A tryptophan on a helix near the C-terminus is the most distinctive residue of this site on the RhuM protein from Bacteroidales, represented here by what may be a single domain. The binder was a nanobody (VHH). All structures and binding outcomes described here were computed, and none was measured.

Target sequence: MKRGIIIIENKTVSVTGNEVWMTATEIAGLFHAGVPAVNAAIKAVRKSDVLNDYEVCRYMRLENGLHADVYALEIIIPIAFRLNTYCTHVFRRWWKTEKYGRKL

Starting nanobody: QVQLQESGGGLVQPGGSLRLSCAASGSPFRILARGWYRQVPGKERELVATIFSVGATDFADSARGRFTISRGNAKNTVYLQMNNLKPEDTAVYYCWSILFGGGLTETWGQGTQVTVSS

Co-folded model of the target and the binder:
């Protein structure tokens, strides 16, 4: 199954496909953050979560043949509000400002 | 096809409080977040508060510490509790939600006027 991804590029945020599922490593690459920081943020977001875990987290075989936990937008988006990097700043600004567009 | 309806706006003196309500109806898509924007005539809209589907919240600097955002028991209603109101909080407040399904889609309410005047 081909997973959708989030792209942050030159102050623009976009999402591909109908479903986004990203590993912690992919989220770390997205936000230019360390994997340990991303894992801590995931734990924090999930502790406040009242949603069913299968709706927002799955165990999936990746293109490289390895299996990993992947996380949906419901988890990824709040992570941008817990980490402090250039890329999360761009994301939060996009989120808060209509004129940067939230169109896909 | 989510529809949003605000209530609770009005006239209040500085230092006072208001609670805005936003009821959602229709079949929910994957709602990623709900929240409140405000707009002063002639200015761009400002995102004031967000509550994510997972329960986490975020606020504009101008609202942080004075406003809180919450969901009702059935989770189809979102509240903005606004305390220690200031004249600069005067604006039309819009309920807002963002959904994901083949892309990001935003839904807006009609707006409710909040006026803070001495």
């Amino acid at each position: 199954m081909k997973r959708g991804i989030i792209i942050i590029e030159n102050k623009t945020v976009s999402v591909t496909g109908n479903e986004v599922w990203m590993t912690a490593t992919e989220i770390a690459g997205l936000f230019h953050a360390g994997v340990p920081a991303v894992n801590a943020a995931i734990k924090a977001v999930r502790k406040s979560d009242v949603l069913n875990d299968y709706e927002v987290c799955r165990y999936m075989r990746l293109e490289n043949g390895l299996h990993a936990d992947v996380y949906a937008l419901e988890i990824i988006i709040p992570i941008a509000f817990r980490l402090n990097t250039y890329c999360t700043h761009v994301f939060r600004r996009w989120w808060k400002t209509e004129k940067y567009g939230r169109k896909l | 096809q989510v529809q949003l309806q605000e209530s609770g706006g009005g006239l209040v003196q500085p230092g006072g409080s208001l609670r805005l309500s936003c009821a959602a109806s229709g079949s929910p898509f994957r709602i990623l977040a709900r929240g409140w924007y405000r707009q002063v005539p002639g200015k761009e809209r400002e995102l004031v508060a967000t509550i994510f589907s997972v329960g986490a919240t975020d606020f504009a600097d101008s609202a942080r510490g004075r406003f809180t955002i919450s969901r009702g028991n059935a989770k189809n209603t979102v509240y903005l509790q606004m305390n220690n109101l200031k004249p600069e909080d005067t604006a039309v407040y819009y309920c807002w939600s963002i959904l994901f399904g083949g892309g990001l889609t935003e839904t807006w309410g009609q707006g409710t006027q909040v006026t803070v005047s001495s």

Residues were numbered sequentially along each chain, without an antibody numbering scheme. In the starting model, the target's Trp95 was surrounded by the nanobody's Ala33, Phe52, Trp96 and Ile98. All mutations were in the nanobody, and each design was built on and compared with the current lead, initially the starting sequence.

## Design 1: D58F+E106D

Asp58 in CDR2 lay against the target's Phe81, and Glu106 in CDR3 formed a salt bridge with its Arg102. With both replaced, computed binding went up, and this design became the current lead. Phe58 contacted target Phe81 and Lys96, while Asp106 met Lys99 and Tyr100, hydrogen-bonding to the latter's backbone. The nanobody's Tyr37 gained a hydrogen bond to the backbone of target Trp95. A ring plausibly suited Phe81 better than a carboxylate did, although this design could not separate the two mutations.

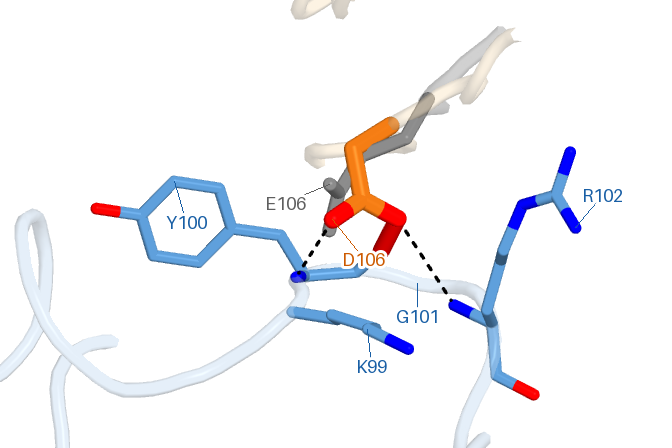
E106D beside target Lys99, Tyr100, Gly101 and Arg102, with the old side chain gray, the new one orange and target residues blue. Here and below, any dashes link polar atoms that lie close in one sampled model; only those that persist from model to model count as bonds in the text.

## Design 2: G55D+F58V

In CDR2, Gly55 grazed the target's Ser48, and Phe58 rested on its Phe81 and Lys96. The pair of mutations was predicted to be severely damaging and was dropped. No reliable binding pose emerged. Valine may have been too short to replace the ring, or aspartate may have been unwelcome near the target's Asp49.

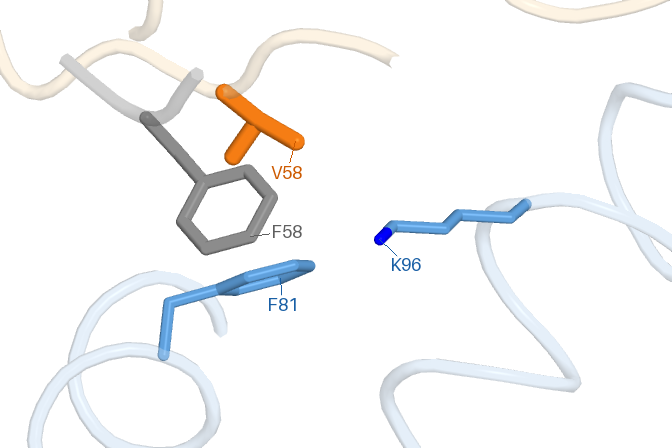
F58V with target Phe81 and Lys96.

## Design 3: I98F

Ile98 in CDR3 contacted only Trp95 on the target. The predicted effect of phenylalanine was positive, and I98F was carried forward. The ring kept that contact and also reached target Trp94 and Lys99, while the nanobody's Leu104 exchanged target Trp94 for Ser14. The larger aromatic face probably covered the adjacent tryptophans more completely.

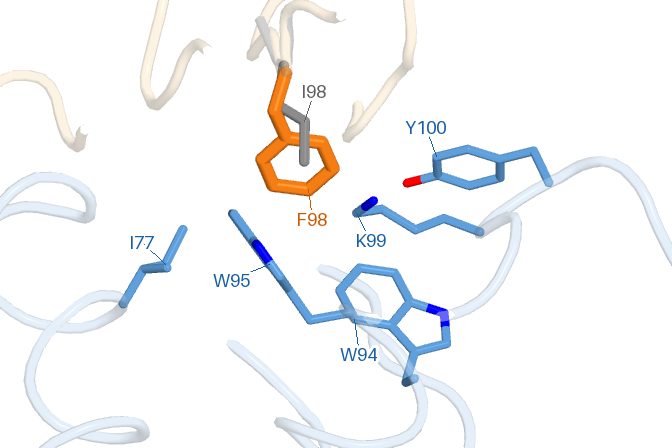
I98F among target Ile77, Trp94, Trp95, Lys99 and Tyr100.

## Design 4: F52D+D106E

Phe52 in CDR2 sat among the target's Ile77, Pro78, Phe81 and Trp95, and Asp106 touched its Lys99. Computed binding fell steeply, so neither mutation was kept. The complex could not be modelled with confidence. Burying a charge in that hydrophobic patch was the likelier cause, since Glu106 had been accommodated in the starting design, but F52D was not tested alone.

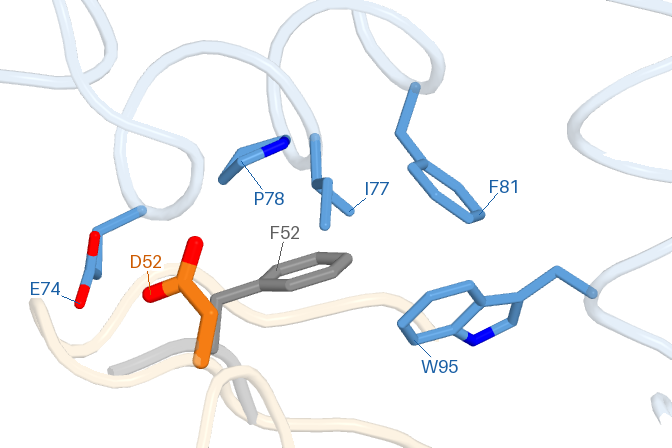
F52D overlaid on the lead's pose, with target Glu74, Ile77, Pro78, Phe81 and Trp95.

## Design 5: D106S

Asp106 in CDR3 lay against the target's Lys99. Serine was predicted to be tolerated, with essentially no change, and the lead retained aspartate. Ser106 only brushed target Lys99 and Leu104, and the salt bridge from the nanobody's Arg45 to target Glu98 disappeared. A negative charge at position 106 therefore seemed dispensable in this background.

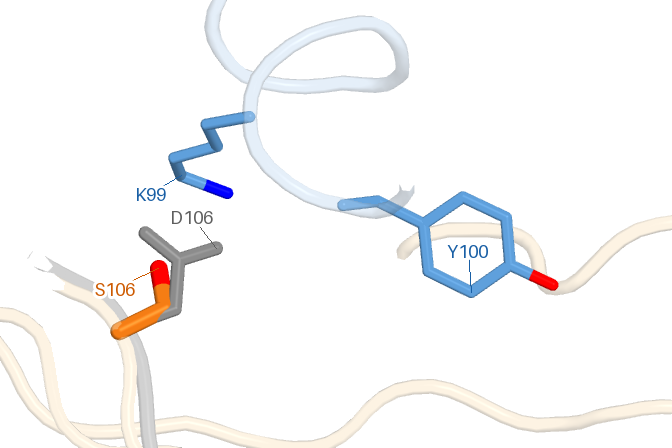
D106S near target Lys99 and Tyr100.

## Design 6: G103R

Gly103 in CDR3 made marginal contact with the target's Val15. Arginine was predicted to be advantageous, making this design the current lead, although Arg103 had no persistent target partner. Elsewhere, the nanobody's Arg30 and Leu47 gained packing on target Glu74 and Trp95, respectively. Its Glu44 approached the like-charged target Glu98, and it lost the contacts from Arg45 to Glu98 and from Leu104 to Ser14. These shifts did not clearly explain the gain, which may have reflected a change in loop conformation.

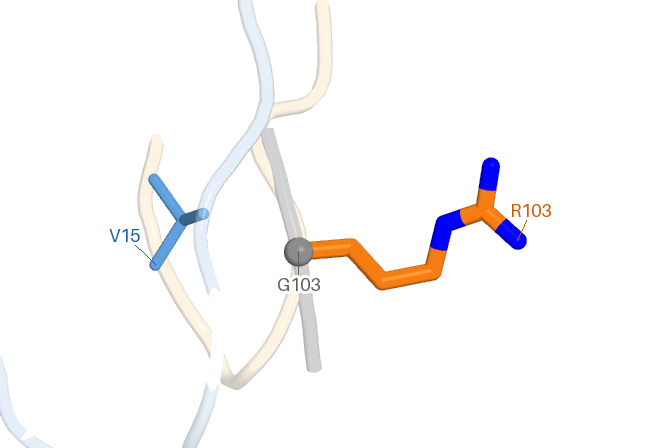
G103R near target Val15.

## Design 7: S53Q+F98P

Ser53 in CDR2 lightly touched the target's Asp49, Leu51 and Glu74, while Phe98 in CDR3 covered its Trp94 and Trp95. Together the mutations were expected to hurt greatly, and both were discarded. Gln53 settled against target Leu51 and Glu74, but Pro98 retained only Trp95. Proline removed the aromatic ring and a backbone hydrogen-bond donor, possibly distorting CDR3, though a contribution from Gln53 could not be excluded.

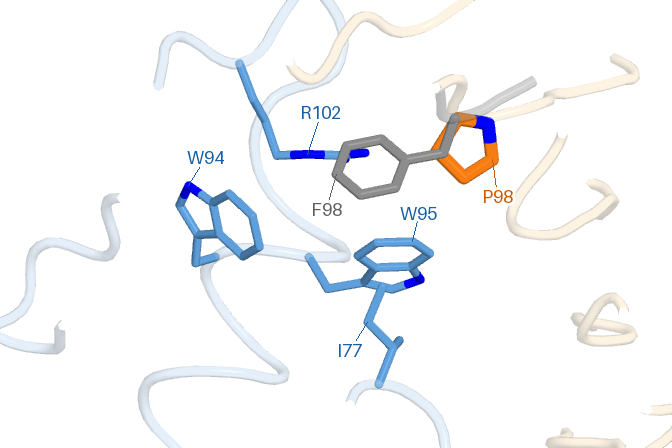
F98P with target Ile77, Trp94, Trp95 and Arg102.

## Design 8: F58D

This mutation restored the original CDR2 aspartate where Phe58 contacted the target's Phe81 and Lys96. Computed binding went down, and Phe58 stayed. Asp58 reached only Phe81, and the backbone hydrogen bond between the nanobody's Leu47 and target Lys96 was lost. The reversion isolated a benefit of Phe58, probably from packing against both the aromatic ring and the lysine's aliphatic stem.

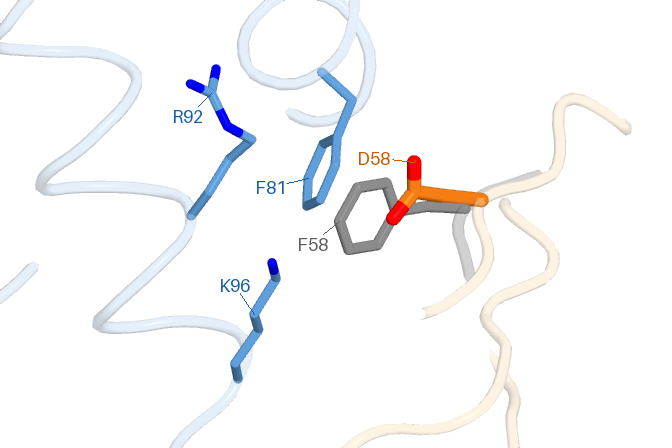
F58D beside target Phe81, Arg92 and Lys96.

## Design 9: L32R

Leu32 in CDR1 nestled against the target's Leu73 and Glu74. Arginine had a strongly negative predicted effect and was not adopted. No dependable pose was found. Although the glutamate offered a potential salt bridge, the position apparently depended on close nonpolar packing that a long, charged side chain could not supply.

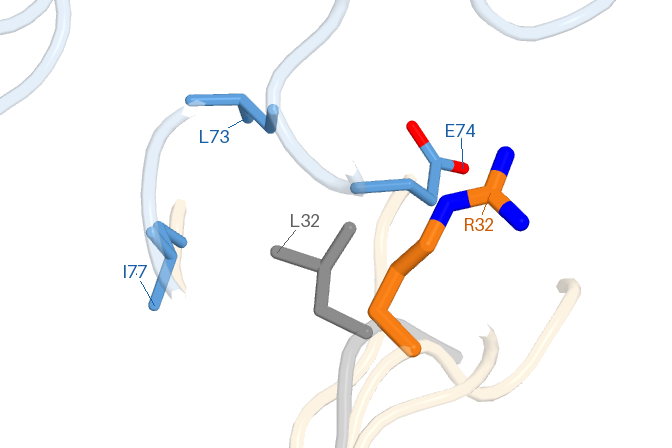
L32R superimposed on the lead's pose, with target Leu73, Glu74 and Ile77.

## Design 10: L32F+T50F

Leu32 contacted the target's Leu73 and Glu74, while Thr50 in CDR2 both touched and hydrogen-bonded to its Trp95. Two phenylalanines sent computed binding sharply down, leaving the lead unchanged. The binding pose was uncertain. Either ring could have crowded the interface, and Phe50 also lacked a hydroxyl for hydrogen bonding, so the cause remained unresolved.

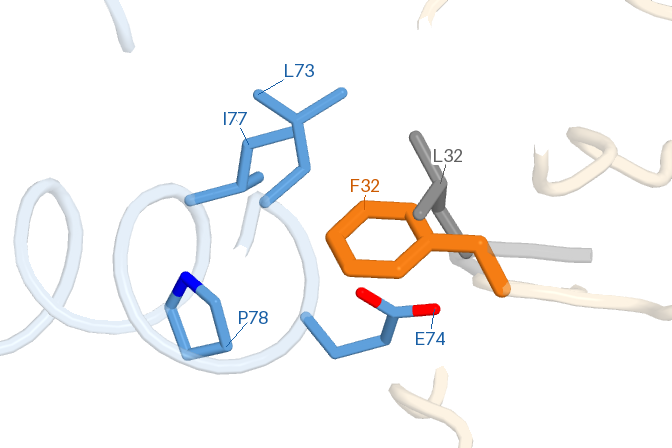
L32F placed on the lead's pose, with target Leu73, Glu74, Ile77 and Pro78.

## Design 11: T50S

Serine removed one methyl group from Thr50, the CDR2 residue hydrogen-bonded to the target's Trp95. The mutation was expected to hurt and was set aside. Ser50 preserved both the hydrogen bond and the packing contact, so its own contacts did not explain the decline. Among other shifts, the nanobody's Tyr37 lost its hydrogen bond to target Arg102. Threonine's methyl may have filled a small space or oriented the hydroxyl.

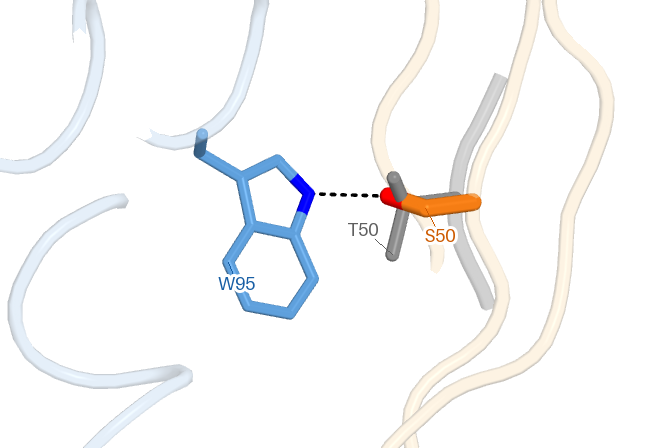
T50S next to target Trp95.

## Design 12: L32K+A56L

Leu32 in CDR1 rested on the target's Leu73 and Glu74, and Ala56 in CDR2 skimmed its Ser48. The combination was predicted to be highly damaging and was not retained. No credible pose was obtained. Lysine probably shared arginine's difficulty at position 32, but the bulkier Leu56 might also have interfered.

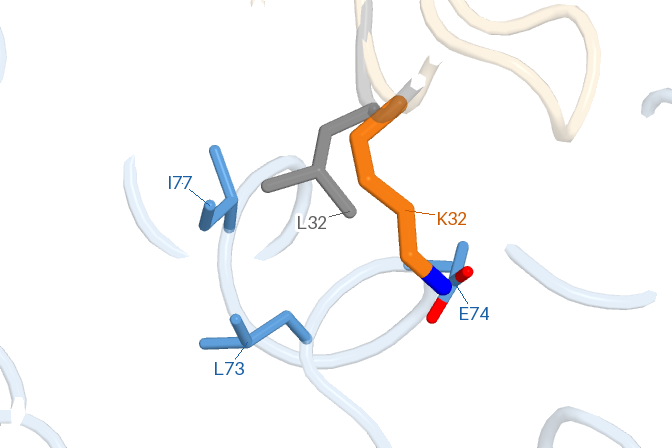
L32K overlaid on the lead's pose, with target Leu73, Glu74 and Ile77.

## Design 13: F100L

Phe100 in CDR3 spanned the target's Val15, Asn18 and Leu73. With leucine, computed binding decreased, and the lead kept its phenylalanine. Leu100 touched only Asn18, and a new hydrogen bond from the nanobody's Arg30 to that residue's backbone evidently did not compensate. Leucine seemed too small to bridge the two nonpolar target residues.

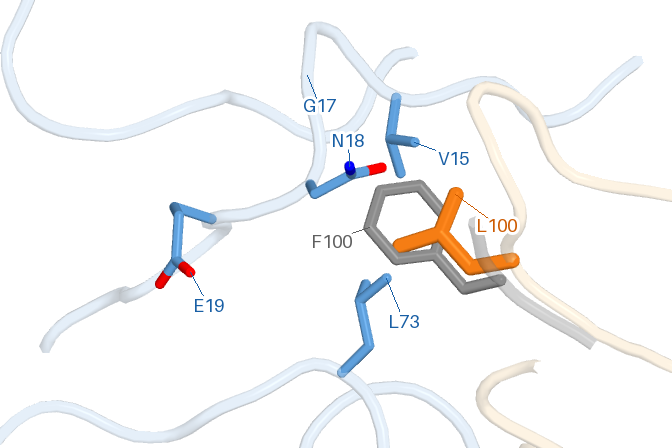
F100L among target Val15, Gly17, Asn18, Glu19 and Leu73.

## Design 14: D106Y

In the current lead's model, Asp106 in CDR3 formed a salt bridge with the target's Arg102. The predicted effect of tyrosine was large and negative, so aspartate remained. Tyr106 leaned on target Tyr100 instead, and Arg102 lost both the salt bridge and its hydrogen bond from the nanobody's Tyr37. Since serine had been tolerated in an earlier background, the ring's bulk may have mattered more than the lost charge.

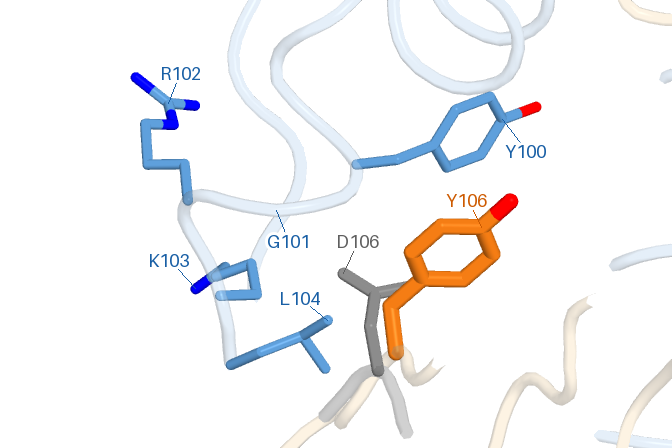
D106Y with target Tyr100, Gly101, Arg102, Lys103 and Leu104.

## Design 15: L32G

Glycine removed the CDR1 side chain that contacted the target's Leu73 and Glu74. This was expected to hurt substantially and was not carried forward. Gly32 scarcely reached Glu74, and the nanobody shifted, bringing its Arg30, Ala56 and Phe100 against target Glu55, Pro78 and Glu74, respectively. Leucine thus appeared to help fix the binding orientation.

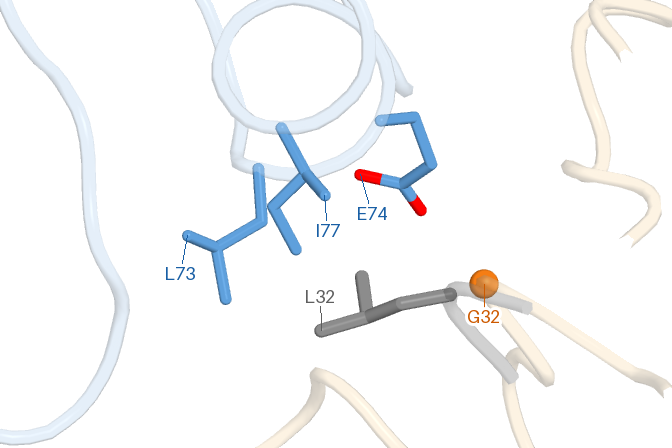
L32G beside target Leu73, Glu74 and Ile77.

## Design 16: F100S

Serine replaced the CDR3 ring lying across the target's Val15, Asn18 and Leu73. Computed binding dropped markedly, and the lead stood. Ser100 made no lasting target contact. The nanobody also lost packing from Phe98 to target Trp94 and from Leu47 to Trp95, along with the backbone hydrogen bond from Val54 to Asp49. The decline from phenylalanine through leucine to serine suggested a need for a broad hydrophobic surface.

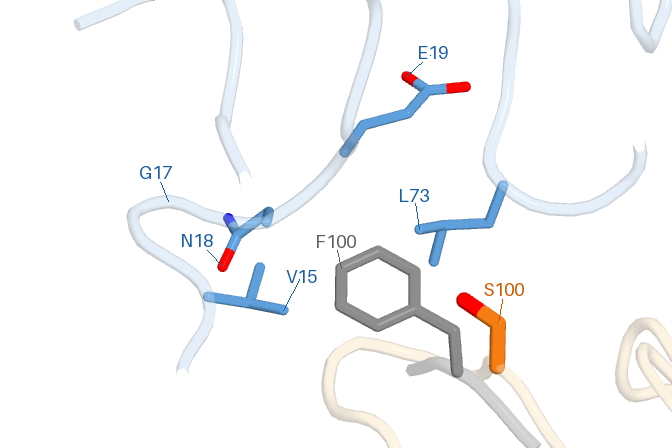
F100S with target Val15, Gly17, Asn18, Glu19 and Leu73.

## Design 17: T50E

Thr50 in CDR2 lay against the target's Trp95 and shared a hydrogen bond with it. Glutamate was predicted to be very damaging and was not kept. The model yielded no trustworthy pose. A carboxylate can accept hydrogen bonds, but this side chain was probably too long, and too costly to strip of water, for the space beside the indole ring.

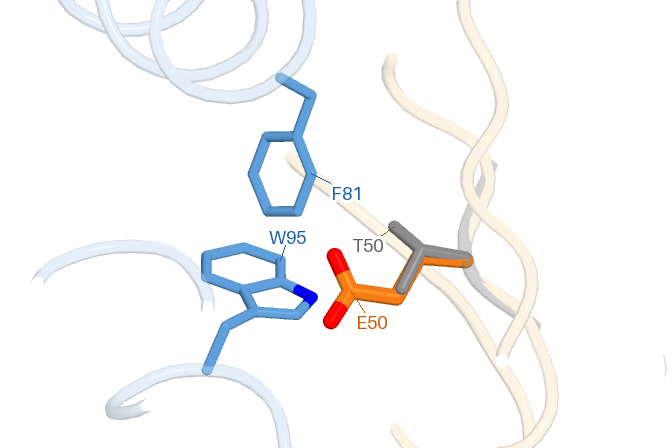
T50E superimposed on the lead's pose, with target Phe81 and Trp95.

## Design 18: L32K

Lysine alone replaced Leu32, the CDR1 residue contacting the target's Leu73 and Glu74. Computed binding went far down, and the lead was again unchanged. No convincing pose emerged, showing that L32K was sufficient for the predicted loss without A56L. As with arginine, possible pairing with Glu74 apparently could not replace leucine's fit.

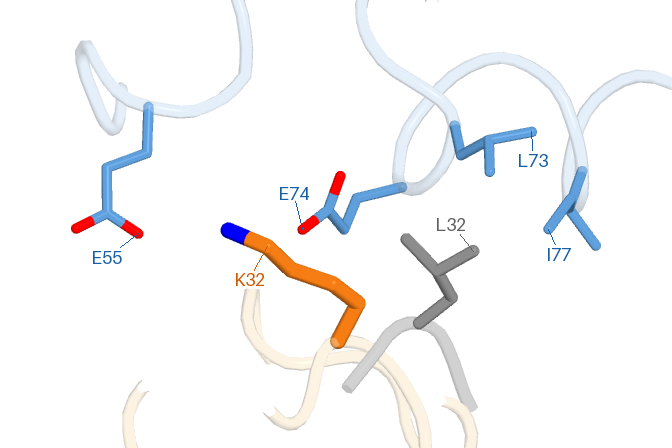
L32K near target Glu55, Leu73, Glu74 and Ile77.

## Final design and preferences of the site

Design 6, carrying D58F+I98F+G103R+E106D, was the best overall. Its computed binding was far above that of the starting nanobody, and its interface was modelled with confidence.

Final nanobody: QVQLQESGGGLVQPGGSLRLSCAASGSPFRILARGWYRQVPGKERELVATIFSVGATFFADSARGRFTISRGNAKNTVYLQMNNLKPEDTAVYYCWSFLFGGRLTDTWGQGTQVTVSS

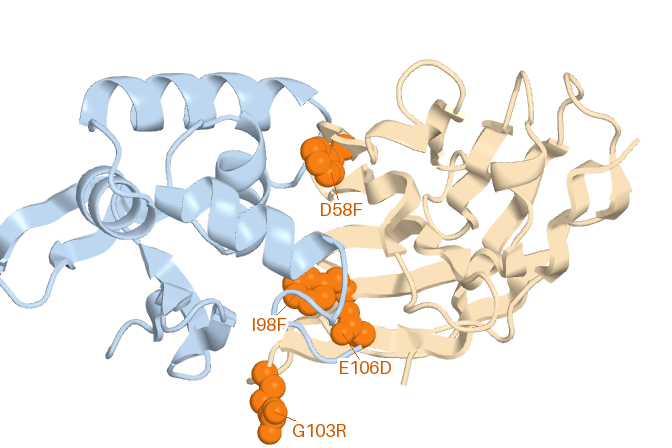
The whole final complex, with the target pale blue, the nanobody pale orange and side chains differing from the start shown as orange spheres.

The predictions favored aromatic coverage of the target's hydrophobic surface: nanobody Phe98 on Trp94 and Trp95, Phe58 on Phe81 and Lys96, and Phe100 across Val15, Asn18 and Leu73. Nanobody Phe52, set among target Ile77, Pro78, Phe81 and Trp95, also appeared central, although it was replaced only in a double mutant.

Two nanobody positions favored a precise fit, with leucine at 32 against target Leu73 and Glu74, and threonine at 50 against Trp95. Position 106 accepted a small polar residue, aspartate or serine, and arginine was preferred to glycine at 103 without an evident direct contact. The predictions argued against charged residues at 32, 50 or 58, removal of the side chain at 32, smaller side chains at 50 or 100, and a bulky ring at 106.